Scientist: Which surface of the target does this nanobody cover?

Colleague: A patch of catalase from Heyndrickxia coagulans where a helix lies beside strands and a loop. Every structure and binding effect we discuss is computed, not measured.

Scientist: Here is the target: MMLPDTRKVGVILGSQFNGPKVAAVVKGLQAAGVQPVIISDKAGDLKGTDGTVFEATETFLTSSSVLFDAIYAAGGQGSTPAFEKNAAQFIHEAFMHYKAIGATFDGVVFLEKANLLNQAGVVTGEDPRQFTEEFVKAIAADRHWDRRLI

And the starting nanobody: QVQLQESGGGLVQTGGSLRLSCKASGRTSSIQATAWSRQAPGKQREFVASILPGVSLRYYSGSVKGRFTVSRDNAKETVYLQMNDLKPEDSAVYYCAAAGTLPRGTDLGEYDYWGRGTQVTVSS

Computed backbone of the complex, before any changes:
């Protein structure tokens, strides 16, 4: 039986991500009862800067933002030029459906380029603990209906 | 509650490989993390590797990175440690540990359940 109130967060991640920061956020999301799912341009292992390893179990081809309650752009580098285009489209779709959007470190660039900063339910931060607390609040609010769609 | 049983230890020559297994039984659905540690005679127990499958995360100590791989077979409730390119300094009793809460890092003090250990001896 699926747990119907379990929230899922799509974590967009590339290689060479900030190992300590991303791991702290992802573990904090899980501890708050939110299920993180790692998404990249290819399935398999993504190595961070400190020997931390995440496994991407979904790709942009096998998944879409409709499957997630929120999106977290965690940073890192894609293995193909299409990574940034696909990540941007994934984030844009979540935004257009009023979902919570989070980003840290080099993942913030996607929100800057899309001019999504300062919108309701869009959370950024440099401290993993503070960011995670704010992002979980945004996820708990579900849909951010006071957002301006552009 | 949760019982852990290590296996696969033994004697191997330098440069060789071994695969350790950690089979879990009991309330295995409560396990959020599994770690491998090791202790050589006269030395402190040290972290080797861990796997946190709910967050798709693995950690490795600097001394084993690139040589060891931790993995999990969900169907068999078993966590493996594949050890390649073994060196005499890898000789130790290897322990499997499990945590019912998500550990914050590599601190073995956060692990609640421990196996009895399996001996790995690497000869020159």
């Amino acid at each position: 039986m699926m747990l119907p109130d379990t929230r899922k967060v799509g974590v967009i991640l590339g290689s060479q991500f900030n190992g300590p920061k991303v791991a702290a956020v992802v573990k904090g999301l899980q501890a708050a009862g939110v299920q993180p799912v790692i998404i990249s341009d290819k399935a398999g292992d993504l190595k961070g800067t400190d020997g931390t390893v995440f496994e991407a179990t979904e790709t942009f081809l096998t998944s879409s933002s409709v499957l997630f309650d929120a999106i977290y752009a965690a940073g890192g580098q894609g293995s193909t030029p299409a990574f940034e285009k696909n990540a941007a489209q994934f984030i844009h779709e979540a935004f257009m459906h009023y979902k919570a959007i989070g980003a840290t470190f080099d993942g913030v660039v996607f929100l800057e380029k899309a001019n999504l900063l300062n919108q309701a339910g869009v959370v950024t931060g440099e401290d993993p603990r503070q960011f995670t607390e704010e992002f979980v609040k945004a996820i708990a609010a579900d849909r951010h209906w006071d957002r301006r769609l552009i | 509650q949760v019982q852990l049983q290590e296996s696969g230890g033994g004697l191997v020559q330098t440069g060789g490989s071994l695969r350790l297994s950690c089979k879990a039984s009991g309330r295995t659905s409560s396990i959020q993390a599994t770690a491998w540690s090791r202790q050589a005679p006269g030395k402190q127990r040290e972290f080797v590797a861990s796997i946190l499958p709910g967050v798709s995360l693995r950690y490795y100590s600097g001394s084993v990175k690139g040589r060891f791989t931790v993995s999990r077979d969900n169907a068999k409730e078993t966590v493996y440690l594949q050890m390649n390119d073994l060196k005499p300094e890898d000789s130790a009793v290897y322990y499997c540990a499990a945590a019912g809460t998500l550990p914050r890092g590599t601190d073995l003090g956060e692990y609640d359940y421990w196996g009895r250990g399996t001996q790995v001896t690497v000869s020159s």

Colleague: Numbering runs sequentially along each chain, not by an antibody scheme. The binder's CDR2 loop pairs backbone to backbone with the target strand at Val53 and Glu55, while CDR3 meets the target helix at Lys27 and Gln30. Each round changes the current lead, initially this design, and is judged against it.

Scientist: Weaker or stronger: the binder with Pro103 to Val?

Colleague: Weaker, by prediction. This CDR3 proline's backbone hydrogen-bonds to target Lys27, and with valine the binder has no reliable placement. Proline's rigid ring may hold the loop in shape.

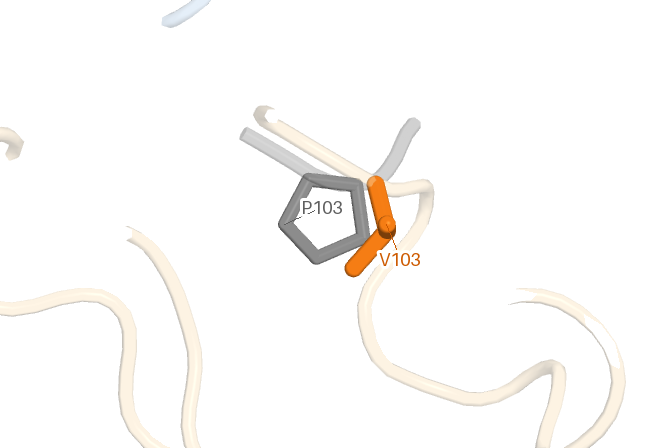
Binder Pro103 to Val, with the old side chain gray and the new orange; target residues, blue in close-ups, are too distant to appear here. These views use one predicted model apiece and draw its polar contacts as dashes; the text follows the consensus of the predictions, so the two can differ.

Scientist: Should Leu102 to Tyr be avoided?

Colleague: Yes, predicted binding drops. Leu102, also in CDR3, rests against target Gln30. The tyrosine variant's position is uncertain, so I can only suggest that a broad ring fits poorly against the helix.

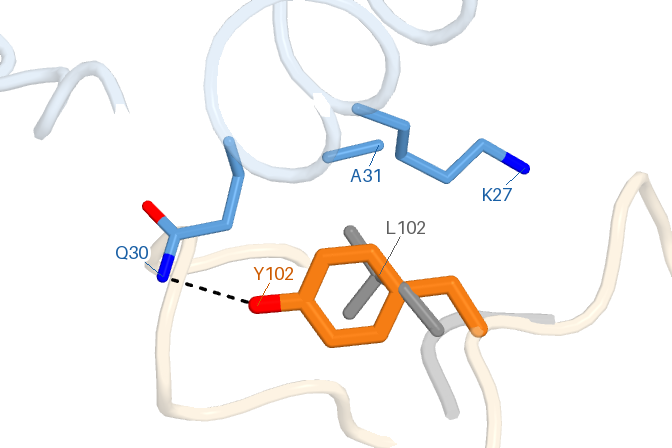
Binder Leu102 to Tyr, beside target Lys27, Gln30 and Ala31.

Scientist: Assess whether Val55 to Gln damages binding.

Colleague: It does; modelled binding suffers. Val55 in CDR2 nestles against target Val26 and Gln30, whereas glutamine yields no dependable complex. A longer, polar side chain probably makes a poor neighbour for the target's valine.

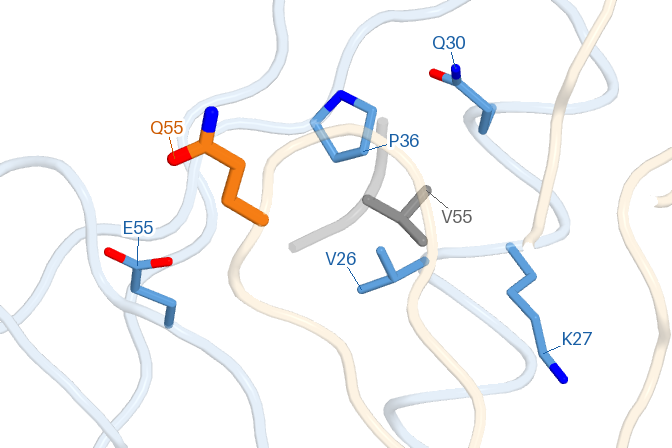
Binder Val55 to Gln, overlaid on the earlier pose, near target Val26, Gln30 and Pro36.

Scientist: Does Leu52 to Lys leave binding intact?

Colleague: No, it is predicted to impair binding. This CDR2 leucine only grazes target Lys27. Lysine leaves the docking unresolved, perhaps because it brings like charges together.

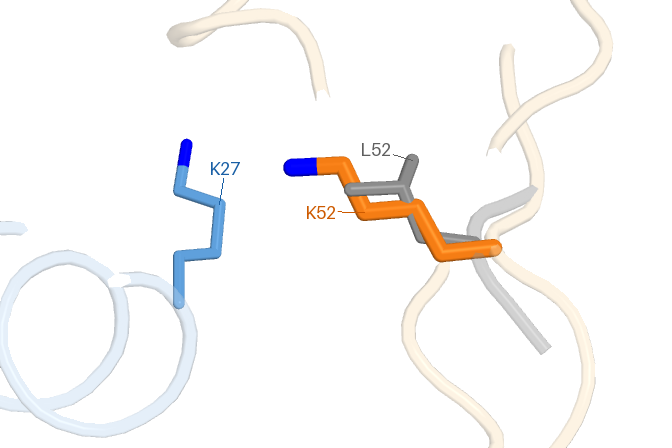
Binder Leu52 to Lys, overlaid on the earlier pose, near target Lys27.

Scientist: I'm thinking about Arg58 to Gly. Worth it?

Colleague: Probably not; binding is predicted to fall. Arg58 in CDR2 forms a salt bridge with target Asp45 and lies against target Val53, their backbones hydrogen-bonded. Glycine gives no trustworthy arrangement; it has no side chain for the bridge and may loosen the paired backbone.

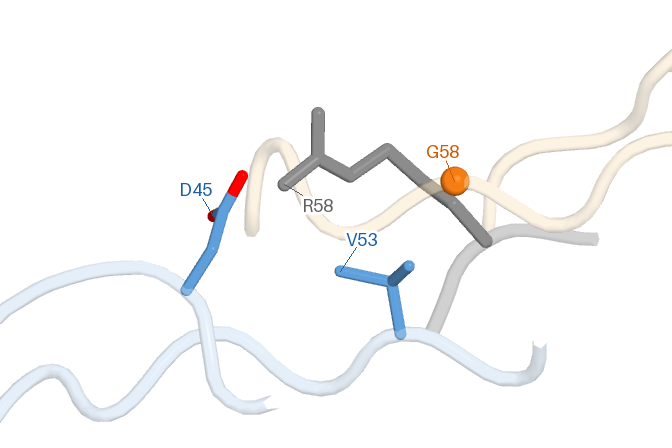
Binder Arg58 to Gly, overlaid on the earlier pose, near target Asp45 and Val53.

Scientist: Is the binder weaker or stronger with Val55 to Phe?

Colleague: Weaker, as computed. Valine's fit against target Val26 and Gln30 gives way to an uncertain placement. Since polar glutamine and nonpolar phenylalanine both lose, compact size or branching may matter here.

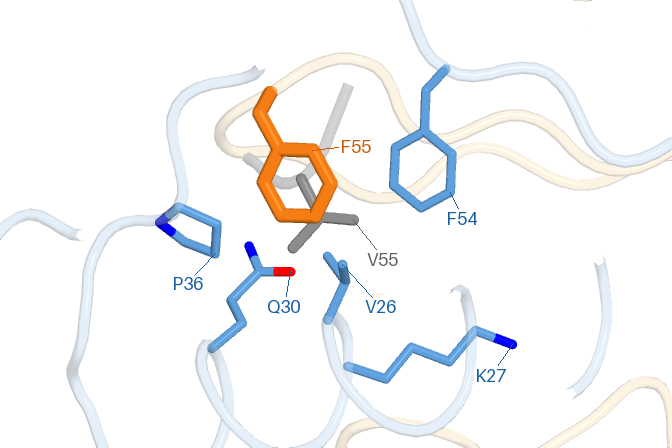
Binder Val55 to Phe, among target Val26, Gln30, Pro36 and Phe54.

Scientist: Should we avoid Leu102 to Glu?

Colleague: Yes, binding is expected to drop. Leucine offers target Gln30 a nonpolar surface, and with glutamate no clear binding mode emerges. Partly shielding a charge from water could be the cost.

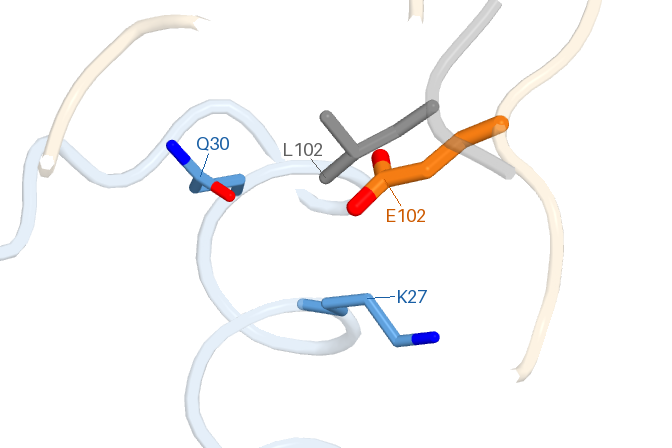
Binder Leu102 to Glu, beside target Lys27 and Gln30.

Scientist: Tell me whether Tyr59 to Lys damages binding.

Colleague: It does; predicted binding suffers. Tyr59 in CDR2 hydrogen-bonds to target Lys27, and the variant cannot be placed with assurance. Replacing that lysine's partner with another positive charge plausibly causes repulsion.

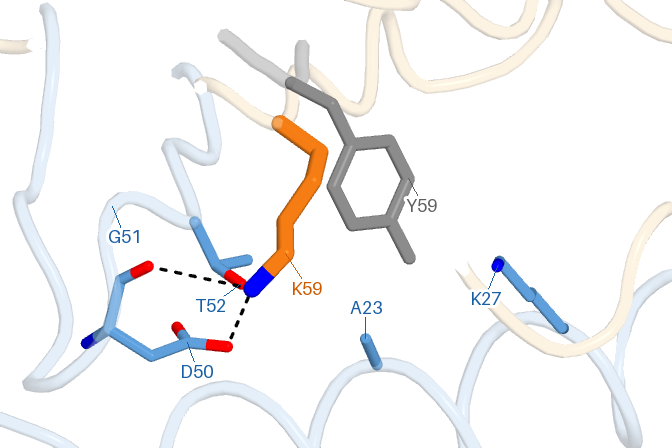
Binder Tyr59 to Lys, near target Lys27, Asp50, Gly51 and Thr52.

Scientist: Does binding survive Leu102 to Trp intact?

Colleague: No, modelled binding is impaired. Where leucine leans on target Gln30, tryptophan produces no convincing fit. As with tyrosine, a large flat ring may be an awkward shape.

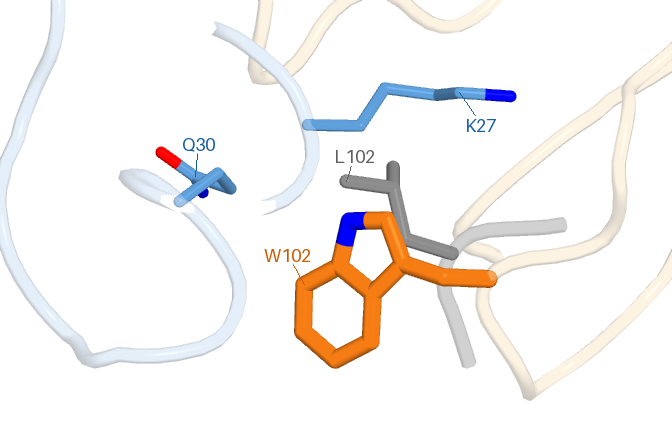
Binder Leu102 to Trp, beside target Lys27 and Gln30.

Scientist: What about Ser56 to Gly? Worth a round?

Colleague: Probably not; a fall in binding is predicted. Ser56 in CDR2 bonds backbone to backbone with target Glu55. Glycine could make that bond too, yet the complex becomes doubtful, possibly because added flexibility unsettles the pairing.

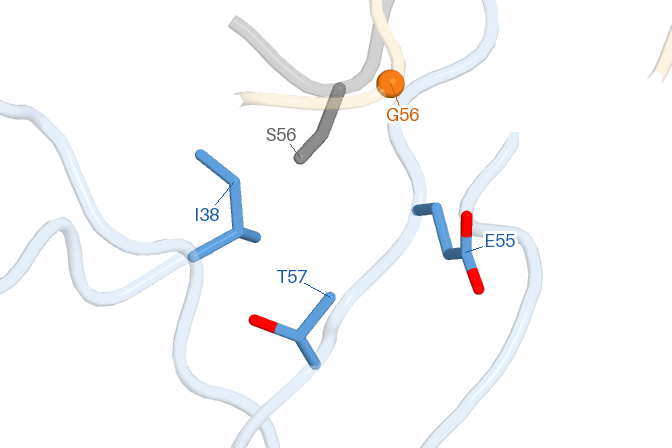
Binder Ser56 to Gly, near target Ile38, Glu55 and Thr57.

Scientist: Weaker or stronger with Leu52 to Met?

Colleague: Far stronger, by prediction, and this replaces the starting design as the current lead. Methionine only brushes target Lys27, just as leucine does, so the contacts don't explain the gain.

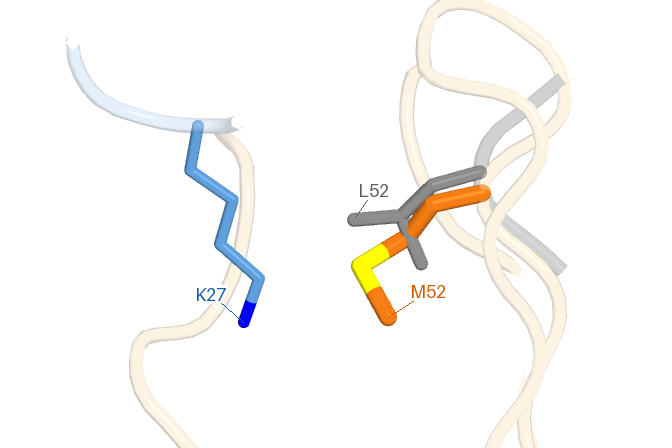
Binder Leu52 to Met, beside target Lys27.

Scientist: With Met52 in place, should Gly54 to Lys be avoided?

Colleague: No, it boosts predicted binding and is carried forward. In the Met52 design, this CDR2 glycine just skims target Gln30. Lysine makes a backbone hydrogen bond to target Gln35, as glycine does in the starting design. The benefit may therefore come from a less flexible loop rather than from the charge.

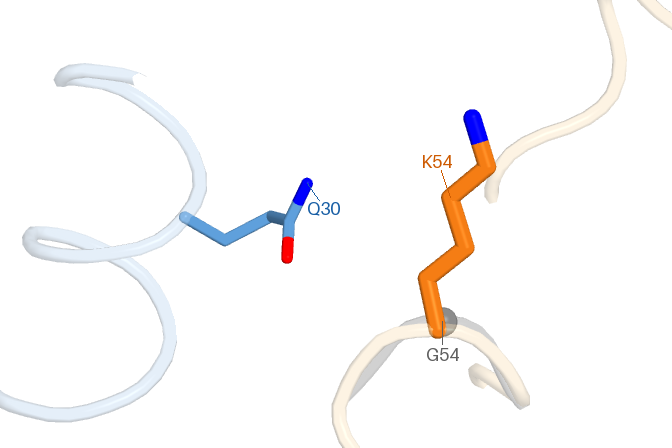
Binder Gly54 to Lys, beside target Gln30.

Scientist: Assess whether adding Leu57 to Met harms binding.

Colleague: It doesn't; computed binding improves. This CDR2 leucine contacts target Lys27 and Phe54. Methionine keeps both and reaches target Ala23 and Thr52, suggesting that its flexible chain better fills the space between helix and strand. Elsewhere, binder Lys65 gains a hydrogen bond to the backbone of target Asp50, while binder Tyr59 stops resting on that residue. The current lead now carries Met52, Lys54 and Met57.

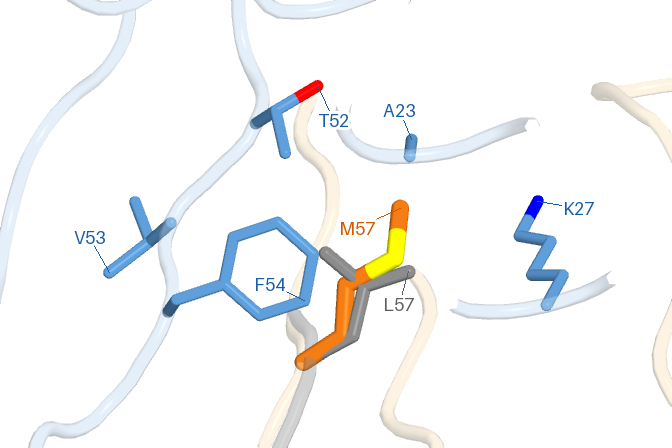
Binder Leu57 to Met, among target Ala23, Lys27, Thr52 and Phe54.

Scientist: Does Ser56 to Asp leave binding intact?

Colleague: No, it severely impairs predicted binding. Serine here both pairs with the backbone of target Glu55 and sits against that residue. Aspartate leaves no credible placement, and repulsion between neighbouring acids is a likely reason.

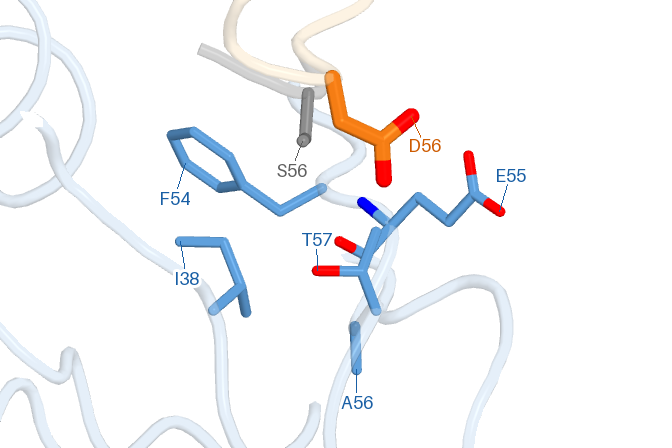
Binder Ser56 to Asp, overlaid on the earlier pose, near target Ile38, Glu55 and Thr57.

Scientist: Would Leu102 to Arg be worth it?

Colleague: Probably not; binding is predicted to fall sharply. In the current lead, leucine lies against target Lys27 and Gln30. Arginine hydrogen-bonds to Gln30 and contacts target Ala31, but gives up the packing with Lys27. Meanwhile, binder Lys54 loses its bond to target Gln35, and binder Ser56 its packing against target Glu55. The new bond may come at the expense of how CDR2 sits.

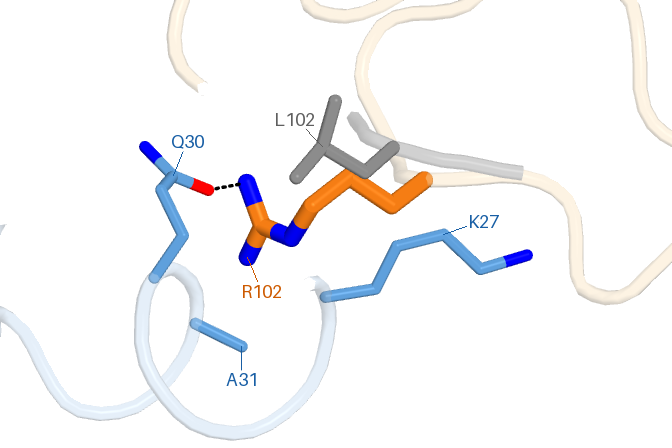
Binder Leu102 to Arg, beside target Lys27, Gln30 and Ala31.

Scientist: Weaker or stronger: Pro103 to Tyr?

Colleague: Much weaker, as modelled. Proline's backbone bond to target Lys27 dwindles to a glancing contact. Binder Leu102 picks up a backbone bond to that lysine, and binder Arg104 gains a salt bridge with target Asp50. But the binder loses Lys54's bond to target Gln35, Met57's packing against target Lys27, and Lys65's bond to target Asp50. As with valine, removing proline may reshape the loop.

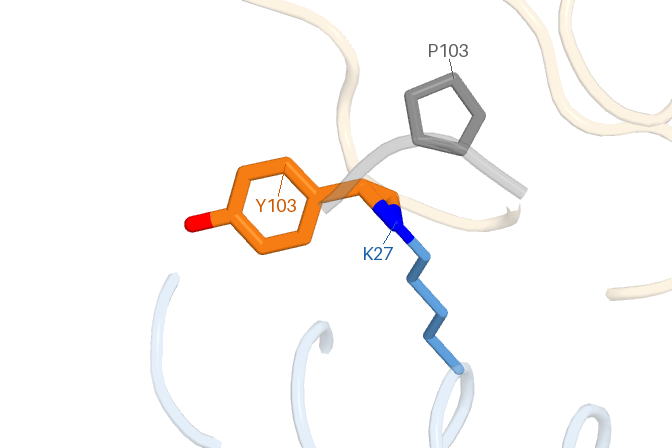
Binder Pro103 to Tyr, beside target Lys27.

Scientist: Should Arg58 to Glu be avoided?

Colleague: Yes, expected binding drops steeply. Arginine bridges to target Asp45 and pairs with target Val53, while glutamate gives no well-defined complex. Glycine and glutamate both remove the positive charge, and glutamate probably adds repulsion from Asp45.

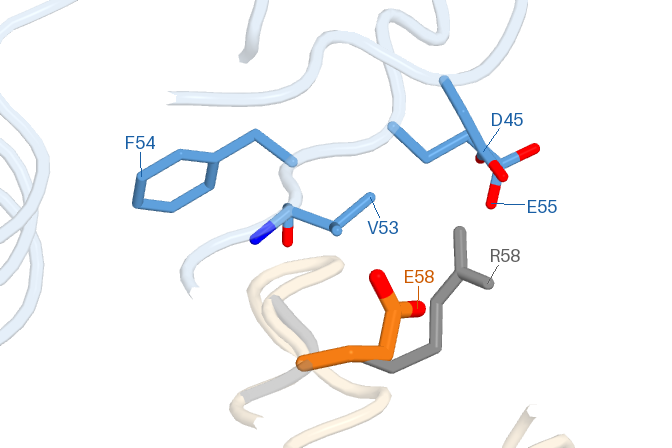
Binder Arg58 to Glu, overlaid on the earlier pose, near target Asp45, Val53 and Glu55.

Scientist: Which design comes out best?

Colleague: The one combining Leu52 to Met, Gly54 to Lys and Leu57 to Met. It is predicted to bind far better than the start, with a confidently modelled interface. Its sequence is: QVQLQESGGGLVQTGGSLRLSCKASGRTSSIQATAWSRQAPGKQREFVASIMPKVSMRYYSGSVKGRFTVSRDNAKETVYLQMNDLKPEDSAVYYCAAAGTLPRGTDLGEYDYWGRGTQVTVSS

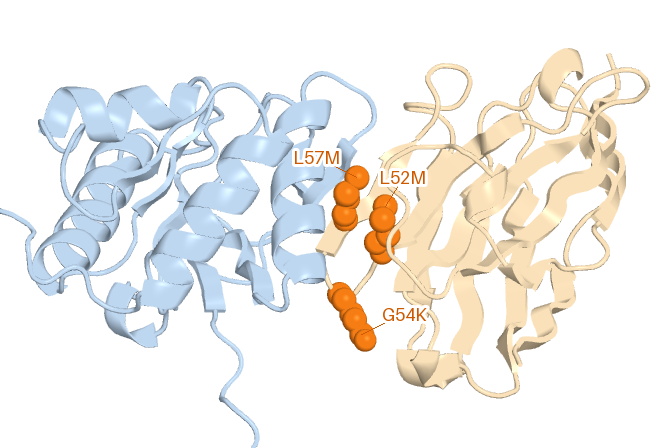
The whole final complex, with the target pale blue, the binder pale orange and the side chains changed from the start as orange spheres.

Scientist: So what does this target want from a binder?

Colleague: The predictions favor an interface carried mainly by CDR2. Binder Ser56, Arg58 and framework Tyr60 pair with the backbones of target Glu55, Val53 and Gly51, respectively, and Arg58 supplies a positive charge opposite target Asp45. They favor compact Val55 against target Val26, Gln30 and Pro36, flexible, nonpolar methionines at binder positions 52 and 57 around target Lys27, and lysine over glycine at binder position 54. Binder Tyr59 lies against target Gly51 and Thr52. In CDR3, Leu102 covers the helix, while the backbones of Pro103 and Arg104 hold target Lys27.

On the binder, the predictions argue against acids at 56 and 58, glycine at either, lysine at 52 or 59, larger side chains at 55, aromatic or charged replacements for Leu102, and giving up Pro103.